Substitutions in a minibinder against a DUF1694 protein

The target is a DUF1694 domain-containing protein from Desulfovibrionaceae, possibly just one domain of it. Its site is largely helical, mixing aromatic and aliphatic side chains with polar and charged ones.

Target sequence: MFPSKGGIERMTMEADFLEDEHLEAESIKKEHRRLTEQFLADVKATFGSPHGKRIFTFLLEQGGVNAVLYSKDADIYRNVAVHDFVVENVLAPVVTADEEIYLSIIRERAEKLRNEEDKKNE

Starting binder, 94 residues: MDLEELMKVVLDNYDKYKKGKKKFSKKEIDKALEEFAEVYGVSPSFLAYLKGMFASFDKFFGLLADLDEEQFEEFLKDFFEAIIEAAEESKKEQ

The two are predicted to dock like this:
């Protein structure tokens, strides 16, 4: 389906206007992408290190993120704002930057549980 | 502002908050974070992220309310050291 447009001259002016708007929008979009990529790289570097993973794990525990990970009866009424803070400011940025950081912590916990079962069967 | 100086500013604000329910000084914390970022080369976007986290001070300290002073100090040190290490790694990515 093709747009029904008027004369050639009107289409030419619309193309010139759209091209200028496109170039400005592209410049803004490119700068935004650069800043976002830099931020996500910093998040990955910070929370992907040994110190960072300990901090990430601790913050997830304190925020009550993923009940399986915490296995404790937190005060649900008190923790809603704290939980949302952790999800928005810690979990989301880290998973967006590199979800492997989160998955590696889950795998490490699973390995620790298997090792504890092996010791019980000594 | 180096790691030890930043730690002192944050811990002093935390102690005053716990003892008297004083609001910690967002202005003082923001300035300390800015100076810390300049010393260690923390990016502007990550500095803004840190400022945002400490701006939710009541929620951030709610996460840490069960920690004693020594545990809180250890947490902050680990947190800021992770940031310093990341900034140093970014310099090597050239």
């Amino acid at each position: 389906m093709f747009p029904s447009k008027g004369g050639i001259e009107r289409m030419t002016m619309e193309a010139d206007f759209l091209e200028d708007e496109h170039l400005e929008a592209e410049s803004i979009k490119k700068e935004h992408r650069r800043l976002t990529e830099q931020f996500l790289a910093d998040v990955k570097a910070t929370f992907g290190s040994p110190h960072g993973k300990r901090i990430f794990t601790f913050l997830l525990e304190q925020g009550g993120v993923n009940a399986v990970l915490y296995s404790k009866d937190a005060d649900i009424y008190r923790n809603v704002a704290v939980h949302d803070f952790v999800v928005e400011n810690v979990l989301a940025p880290v998973v967006t930057a590199d979800e492997e950081i989160y998955l590696s912590i889950i795998r490490e916990r699973a390995e620790k549980l298997r090792n504890e079962e092996d010791k019980k069967n000594e | 502002m180096d790691l030890e100086e930043l730690m002192k500013v944050v811990l002093d604000n935390y102690d005053k908050y716990k003892k008297g329910k004083k609001k910690f000084s967002k202005k003082e914390i923001d300035k300390a974070l800015e100076e810390f970022a300049e010393v260690y080369g923390v990016s502007p976007s990550f500095l803004a992220y840190l400022k945002g986290m400490f701006a939710s001070f009541d929620k951030f300290f709610g996460l840490l309310a069960d920690l004693d002073e020594e545990q809180f100090e250890e947490f902050l040190k680990d947190f800021f050291e992770a940031i310093i290490e990341a900034a140093e790694e970014s310099k090597k990515e050239q």

Every structure and outcome here is computed, and none is measured. Each mutant is built on and compared with the baseline, the best design so far. Residues belong to the binder unless marked as the target's.

1. Val39 has no steady contact, Tyr49 meets target Phe39 and Asn89, and Ala86 rests on target Ala45 and Thr46. How would a binder carrying V39K, Y49F and A86S fare? Prediction: far worse than the baseline. Ser86 gains a hydrogen bond to target Thr46, and Lys39 finds no partner. Phe49 keeps target Phe39 but, lacking a hydroxyl, loses the hydrogen bond to the target's Asn89 backbone, one plausible cause.

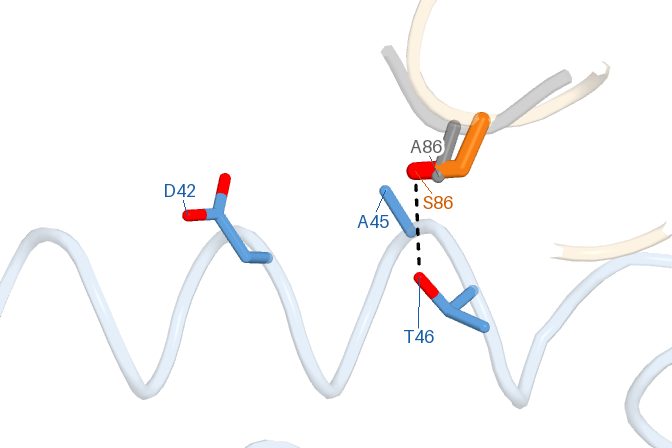
A86S beside target Asp42, Ala45 and Thr46, with the old side chain gray, the new orange and target residues blue. These views use one predicted model apiece and draw its polar contacts as dashes; the discussion ignores those that don't recur across predictions.

2. In helix 5, Phe75 contacts target Ile55, Phe58 and Leu59, Phe79 contacts target Phe47 and Ile55, and Glu81 hydrogen-bonds to target His51. Tighter or looser binding after F75Y, F79Q and E81Y? Prediction: much looser. No reliable pose emerges, but polar groups at 75 and 79 may be costly to bury against this hydrophobic patch.

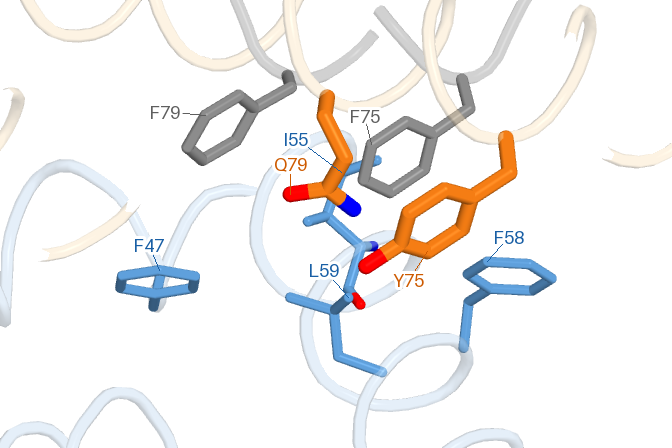
F75Y and F79Q laid onto the baseline pose, near target Phe47, Ile55, Phe58 and Leu59.

3. Asp78 and Glu81 both hydrogen-bond to target His51, and Asp78 also touches target Ile55. Should the mutant with D78E and E81T bind worse than the baseline? Prediction: no, better, and both substitutions carry forward. Glu78 keeps the hydrogen bond and adds packing and a salt bridge with target Arg54, while Thr81 simply rests against target His51. The charge pairing may help, though neither substitution is tested alone.

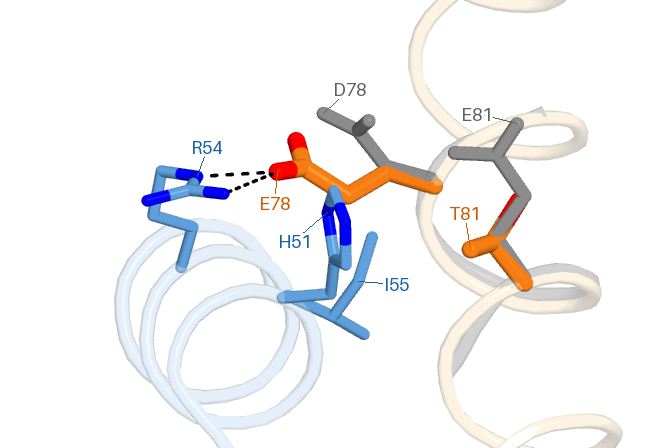
D78E and E81T with target His51, Arg54 and Ile55.

4. Ser45 touches target Phe39, Ala86 meets target Ala45 and Thr46, and Ser90 grazes target Asp42. Do S45V, A86G and S90V make a weaker binder? Prediction: stronger, in fact, and all three join the baseline. Val45 covers target Gln38 and Phe39, while Gly86 and Val90 make only faint contact. Ser43 also gains target Gln38, and Glu89 gains target Ala45. Added nonpolar surface and a subtly shifted fit may both contribute.

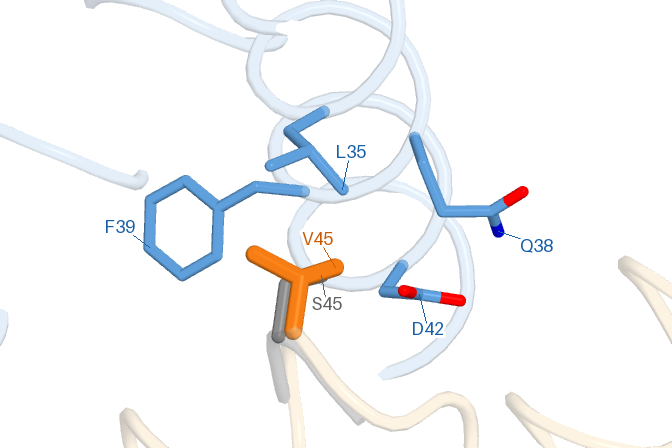
S45V with target Leu35, Gln38, Phe39 and Asp42.

5. Among the loop residues, Ser56 touches target Phe85 and Asp66 has no lasting partner. Were the binder to carry S56N and D66N, how would it fare? Prediction: on par with the baseline, which stays. Asn56 still meets target Phe85 and Asn66 remains free, suggesting that either small polar residue serves at 56.

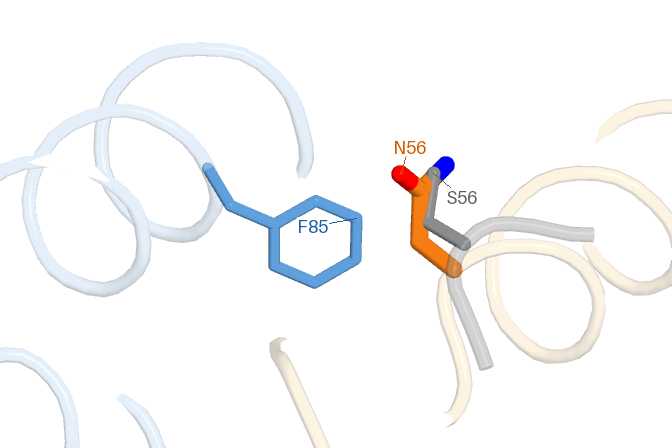
S56N beside target Phe85.

6. Met53 in helix 3 brushes target Phe85 and Val90, and Lys59 in helix 4 lies against target Phe85. Tighter or looser after M53L and K59L? Prediction: neither, really, so neither is kept. Both leucines contact target Phe85, with Leu53 also reaching target Asn89 and Leu59 target Ala81. The extra packing brings no evident benefit, which the contacts do not explain.

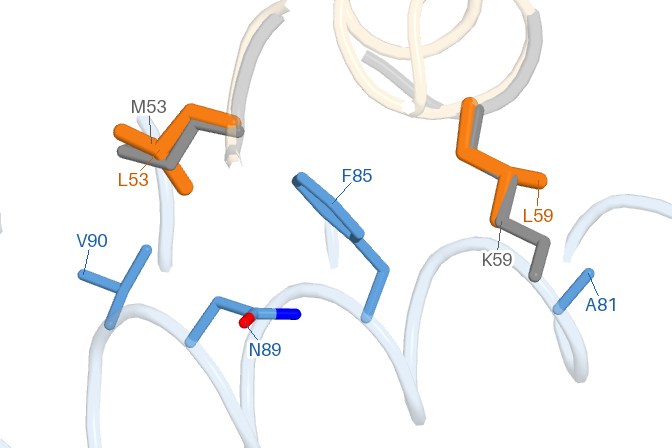
K59L and M53L with target Ala81, Phe85, Asn89 and Val90.

7. Asn13 has no steady contact, Met53 skims target Phe85 and Val90, and Ile83 grazes target Thr46. Should N13Q, M53L and I83V worsen binding? Prediction: no, about the same, and the baseline stands. Gln13 stays free, Leu53 meets target Asn89, and Val83 still grazes target Thr46. These conservative changes probably leave the main interface intact.

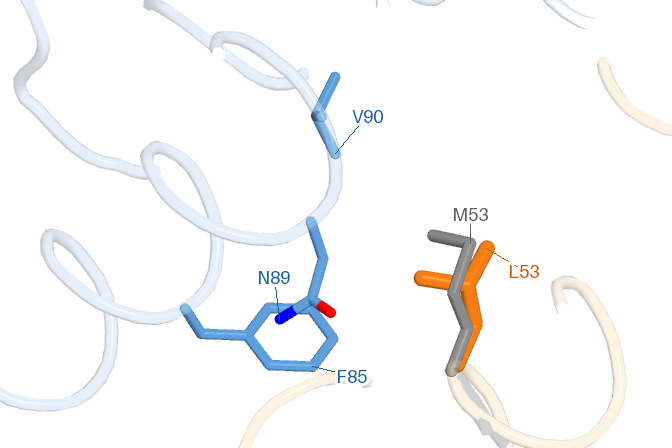
M53L with target Phe85, Asn89 and Val90.

8. Lys21 and Asp66 sit in loops without steady target contacts. Do K21D and D66N weaken the binder? Prediction: not weaker, just equivalent, and neither is adopted. Asp21 finds no partner and Asn66 only brushes target Gln62, so these charges seem to matter little.

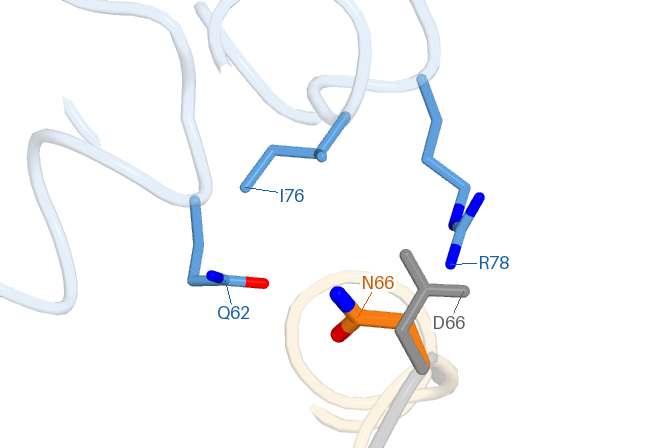
D66N with target Gln62, Ile76 and Arg78.

9. Ser43 hydrogen-bonds to target Asp42, Tyr49 spans target Phe39 and Asn89, and Leu63 nestles among target Gln62, Val82, Phe85 and Val86. How would the binder fare with S43A, Y49L and L63K? Prediction: far worse than the baseline. Its placement becomes uncertain. Removing two hydrogen-bonding hydroxyls and putting a charge into a mostly nonpolar pocket could each contribute.

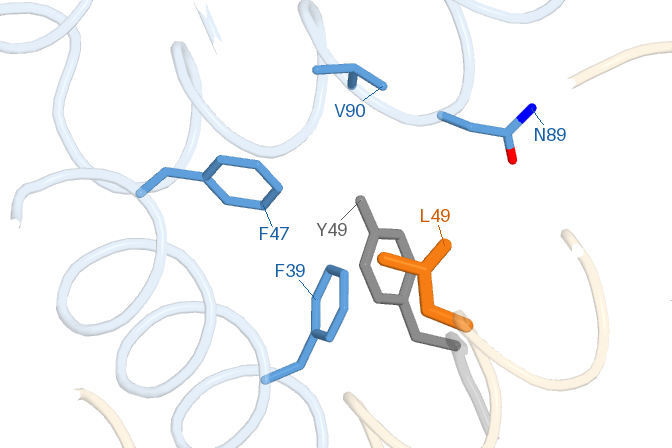
Y49L laid onto the baseline pose, near target Phe39, Phe47, Asn89 and Val90.

10. Phe75 covers target Ile55, Phe58 and Leu59, Glu78 engages target His51, Arg54 and Ile55, and Glu89 touches target Ala45. Tighter or looser after F75W, E78D and E89K? Prediction: essentially unchanged, so the baseline stays. Trp75 and Lys89 keep the same partners. Asp78 retains both the hydrogen bond and the salt bridge, suggesting that glutamate's extra length is not essential here.

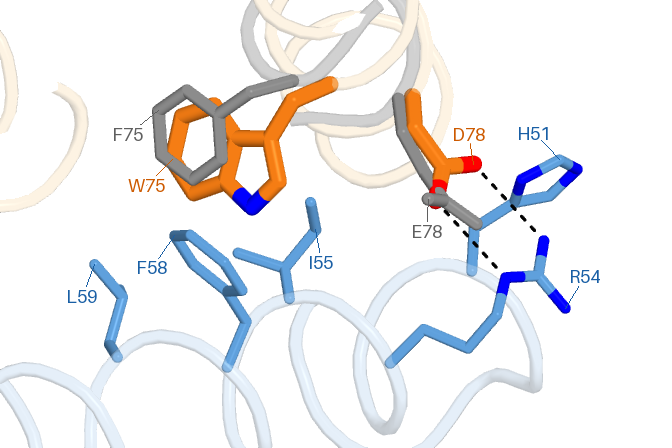
E78D and F75W with target His51, Arg54, Ile55, Phe58 and Leu59.

11. Ser43 hydrogen-bonds to target Asp42, Glu89 meets target Ala45, and Val90 skims the same target helix. Should the mutant with S43D, E89D and V90I bind worse? Prediction: yes, far worse than the baseline. There is no dependable pose to inspect, but Asp43 would face target Asp42, perhaps turning a hydrogen bond into repulsion.

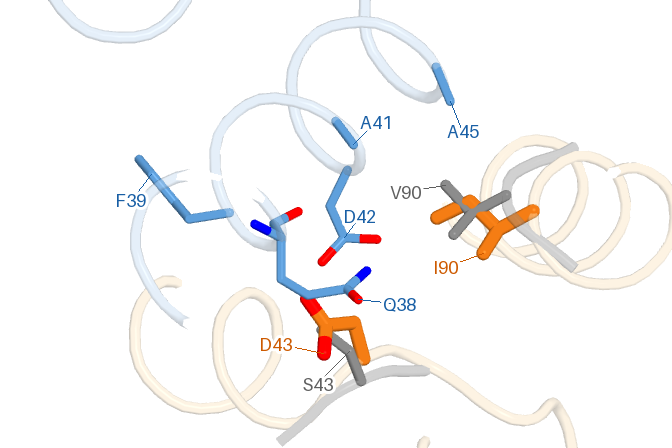
V90I and S43D laid onto the baseline pose, near target Gln38, Ala41, Asp42 and Ala45.

12. Asp66 lacks a steady partner, and Ile83 lightly touches target Thr46. Do D66N and I83V make a weaker binder? Prediction: no, an equivalent one, and the baseline is retained. The contact pattern is unchanged, so trimming a carbon at 83 probably costs little.

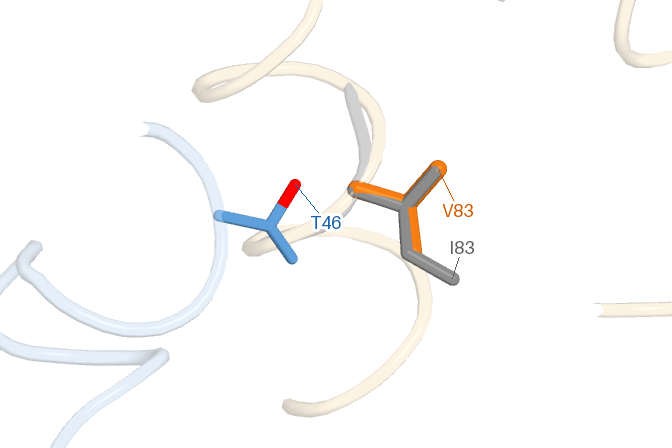
I83V beside target Thr46.

13. Phe60 lies against target Phe85, Glu78 pairs with target His51 and Arg54, and Ala82 abuts target His51. How would a binder with F60L, E78K and A82L fare? Prediction: far worse than the baseline. No trustworthy arrangement is found. Lys78 may repel target Arg54, Leu82 may crowd target His51, and Leu60 gives up an aromatic pairing.

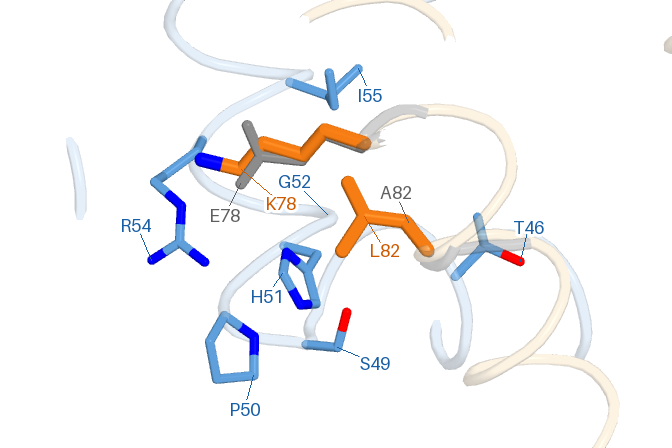
E78K and A82L laid onto the baseline pose, near target His51, Arg54 and Ile55.

14. Phe46 sits among target Phe39, Asp42, Val43 and Thr46, Phe75 covers target Ile55, Phe58 and Leu59, and Ile83 grazes target Thr46. Tighter or looser after F46Y, F75L and I83D? Prediction: much looser. The new contacts cannot be assigned. A hydroxyl in a snug pocket, reduced bulk at 75 and a charge at 83 are all possible causes.

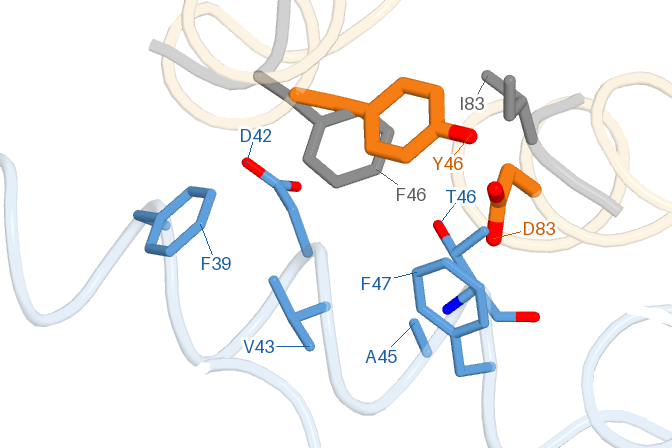
F46Y and I83D laid onto the baseline pose, near target Phe39, Asp42, Val43 and Thr46.

15. Tyr49 rests on target Phe39 and bonds to the target's Asn89 backbone, while Thr81 touches target His51. Should Y49D and T81V worsen binding? Prediction: yes, greatly. The pose is unresolved. Aspartate supplies neither tyrosine's ring nor its hydroxyl, a likely cost given the other mutants at 49, although Val81 may contribute.

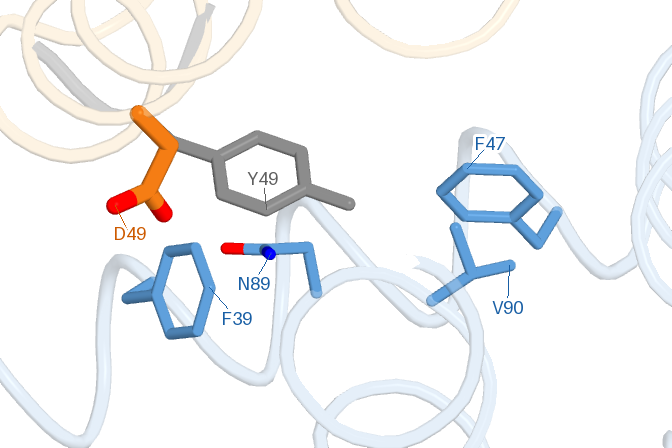
Y49D laid onto the baseline pose, near target Phe39, Phe47, Asn89 and Val90.

16. Leu64 contacts target Phe58, and Phe79 contacts target Ile55. Do L64M and F79M weaken the binder? Prediction: not weaker, just equivalent, and neither is kept. Each methionine inherits its predecessor's partner, suggesting that a flexible hydrophobic side chain suffices at both positions.

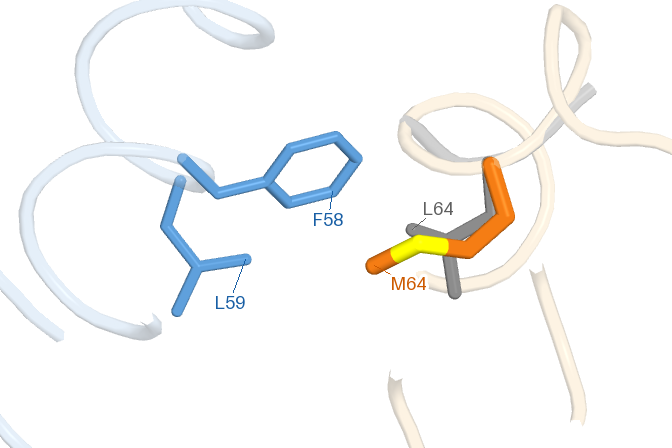
L64M with target Phe58 and Leu59.

The best design overall is mutant 4, which carries S45V, D78E, E81T, A86G and S90V. It is predicted to bind better than the start, with a confidently modelled interface.

Final sequence: MDLEELMKVVLDNYDKYKKGKKKFSKKEIDKALEEFAEVYGVSPVFLAYLKGMFASFDKFFGLLADLDEEQFEEFLKEFFTAIIEGAEEVKKEQ

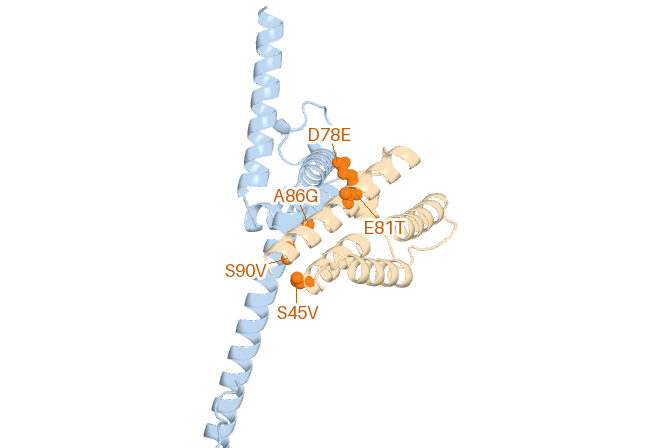
The final complex, with the target pale blue, the binder pale orange and side chains that differ from the start as orange spheres.

What does this target want from a binder? The predictions favor a broad hydrophobic face: Val45, Phe46 and Tyr49 around target Phe39, Phe60 and Leu63 against target Phe85, and a large aromatic at 75 over target Ile55, Phe58 and Leu59. Nonpolar residues at 64 and 79 complete that face. Its favored polar contacts are Ser43 with target Asp42, the Tyr49 hydroxyl with the target's Asn89 backbone, and an acid at 78 with target His51 and Arg54. Small residues at 81, 82 and 86 and valine at 90 accompany the best modelled fit.

The predictions argue against replacing Tyr49, adding polar groups or charges to the hydrophobic face, facing target Asp42 or Arg54 with a like charge, and enlarging Ala82. Because every mutant combines substitutions, each of these preferences remains an inference.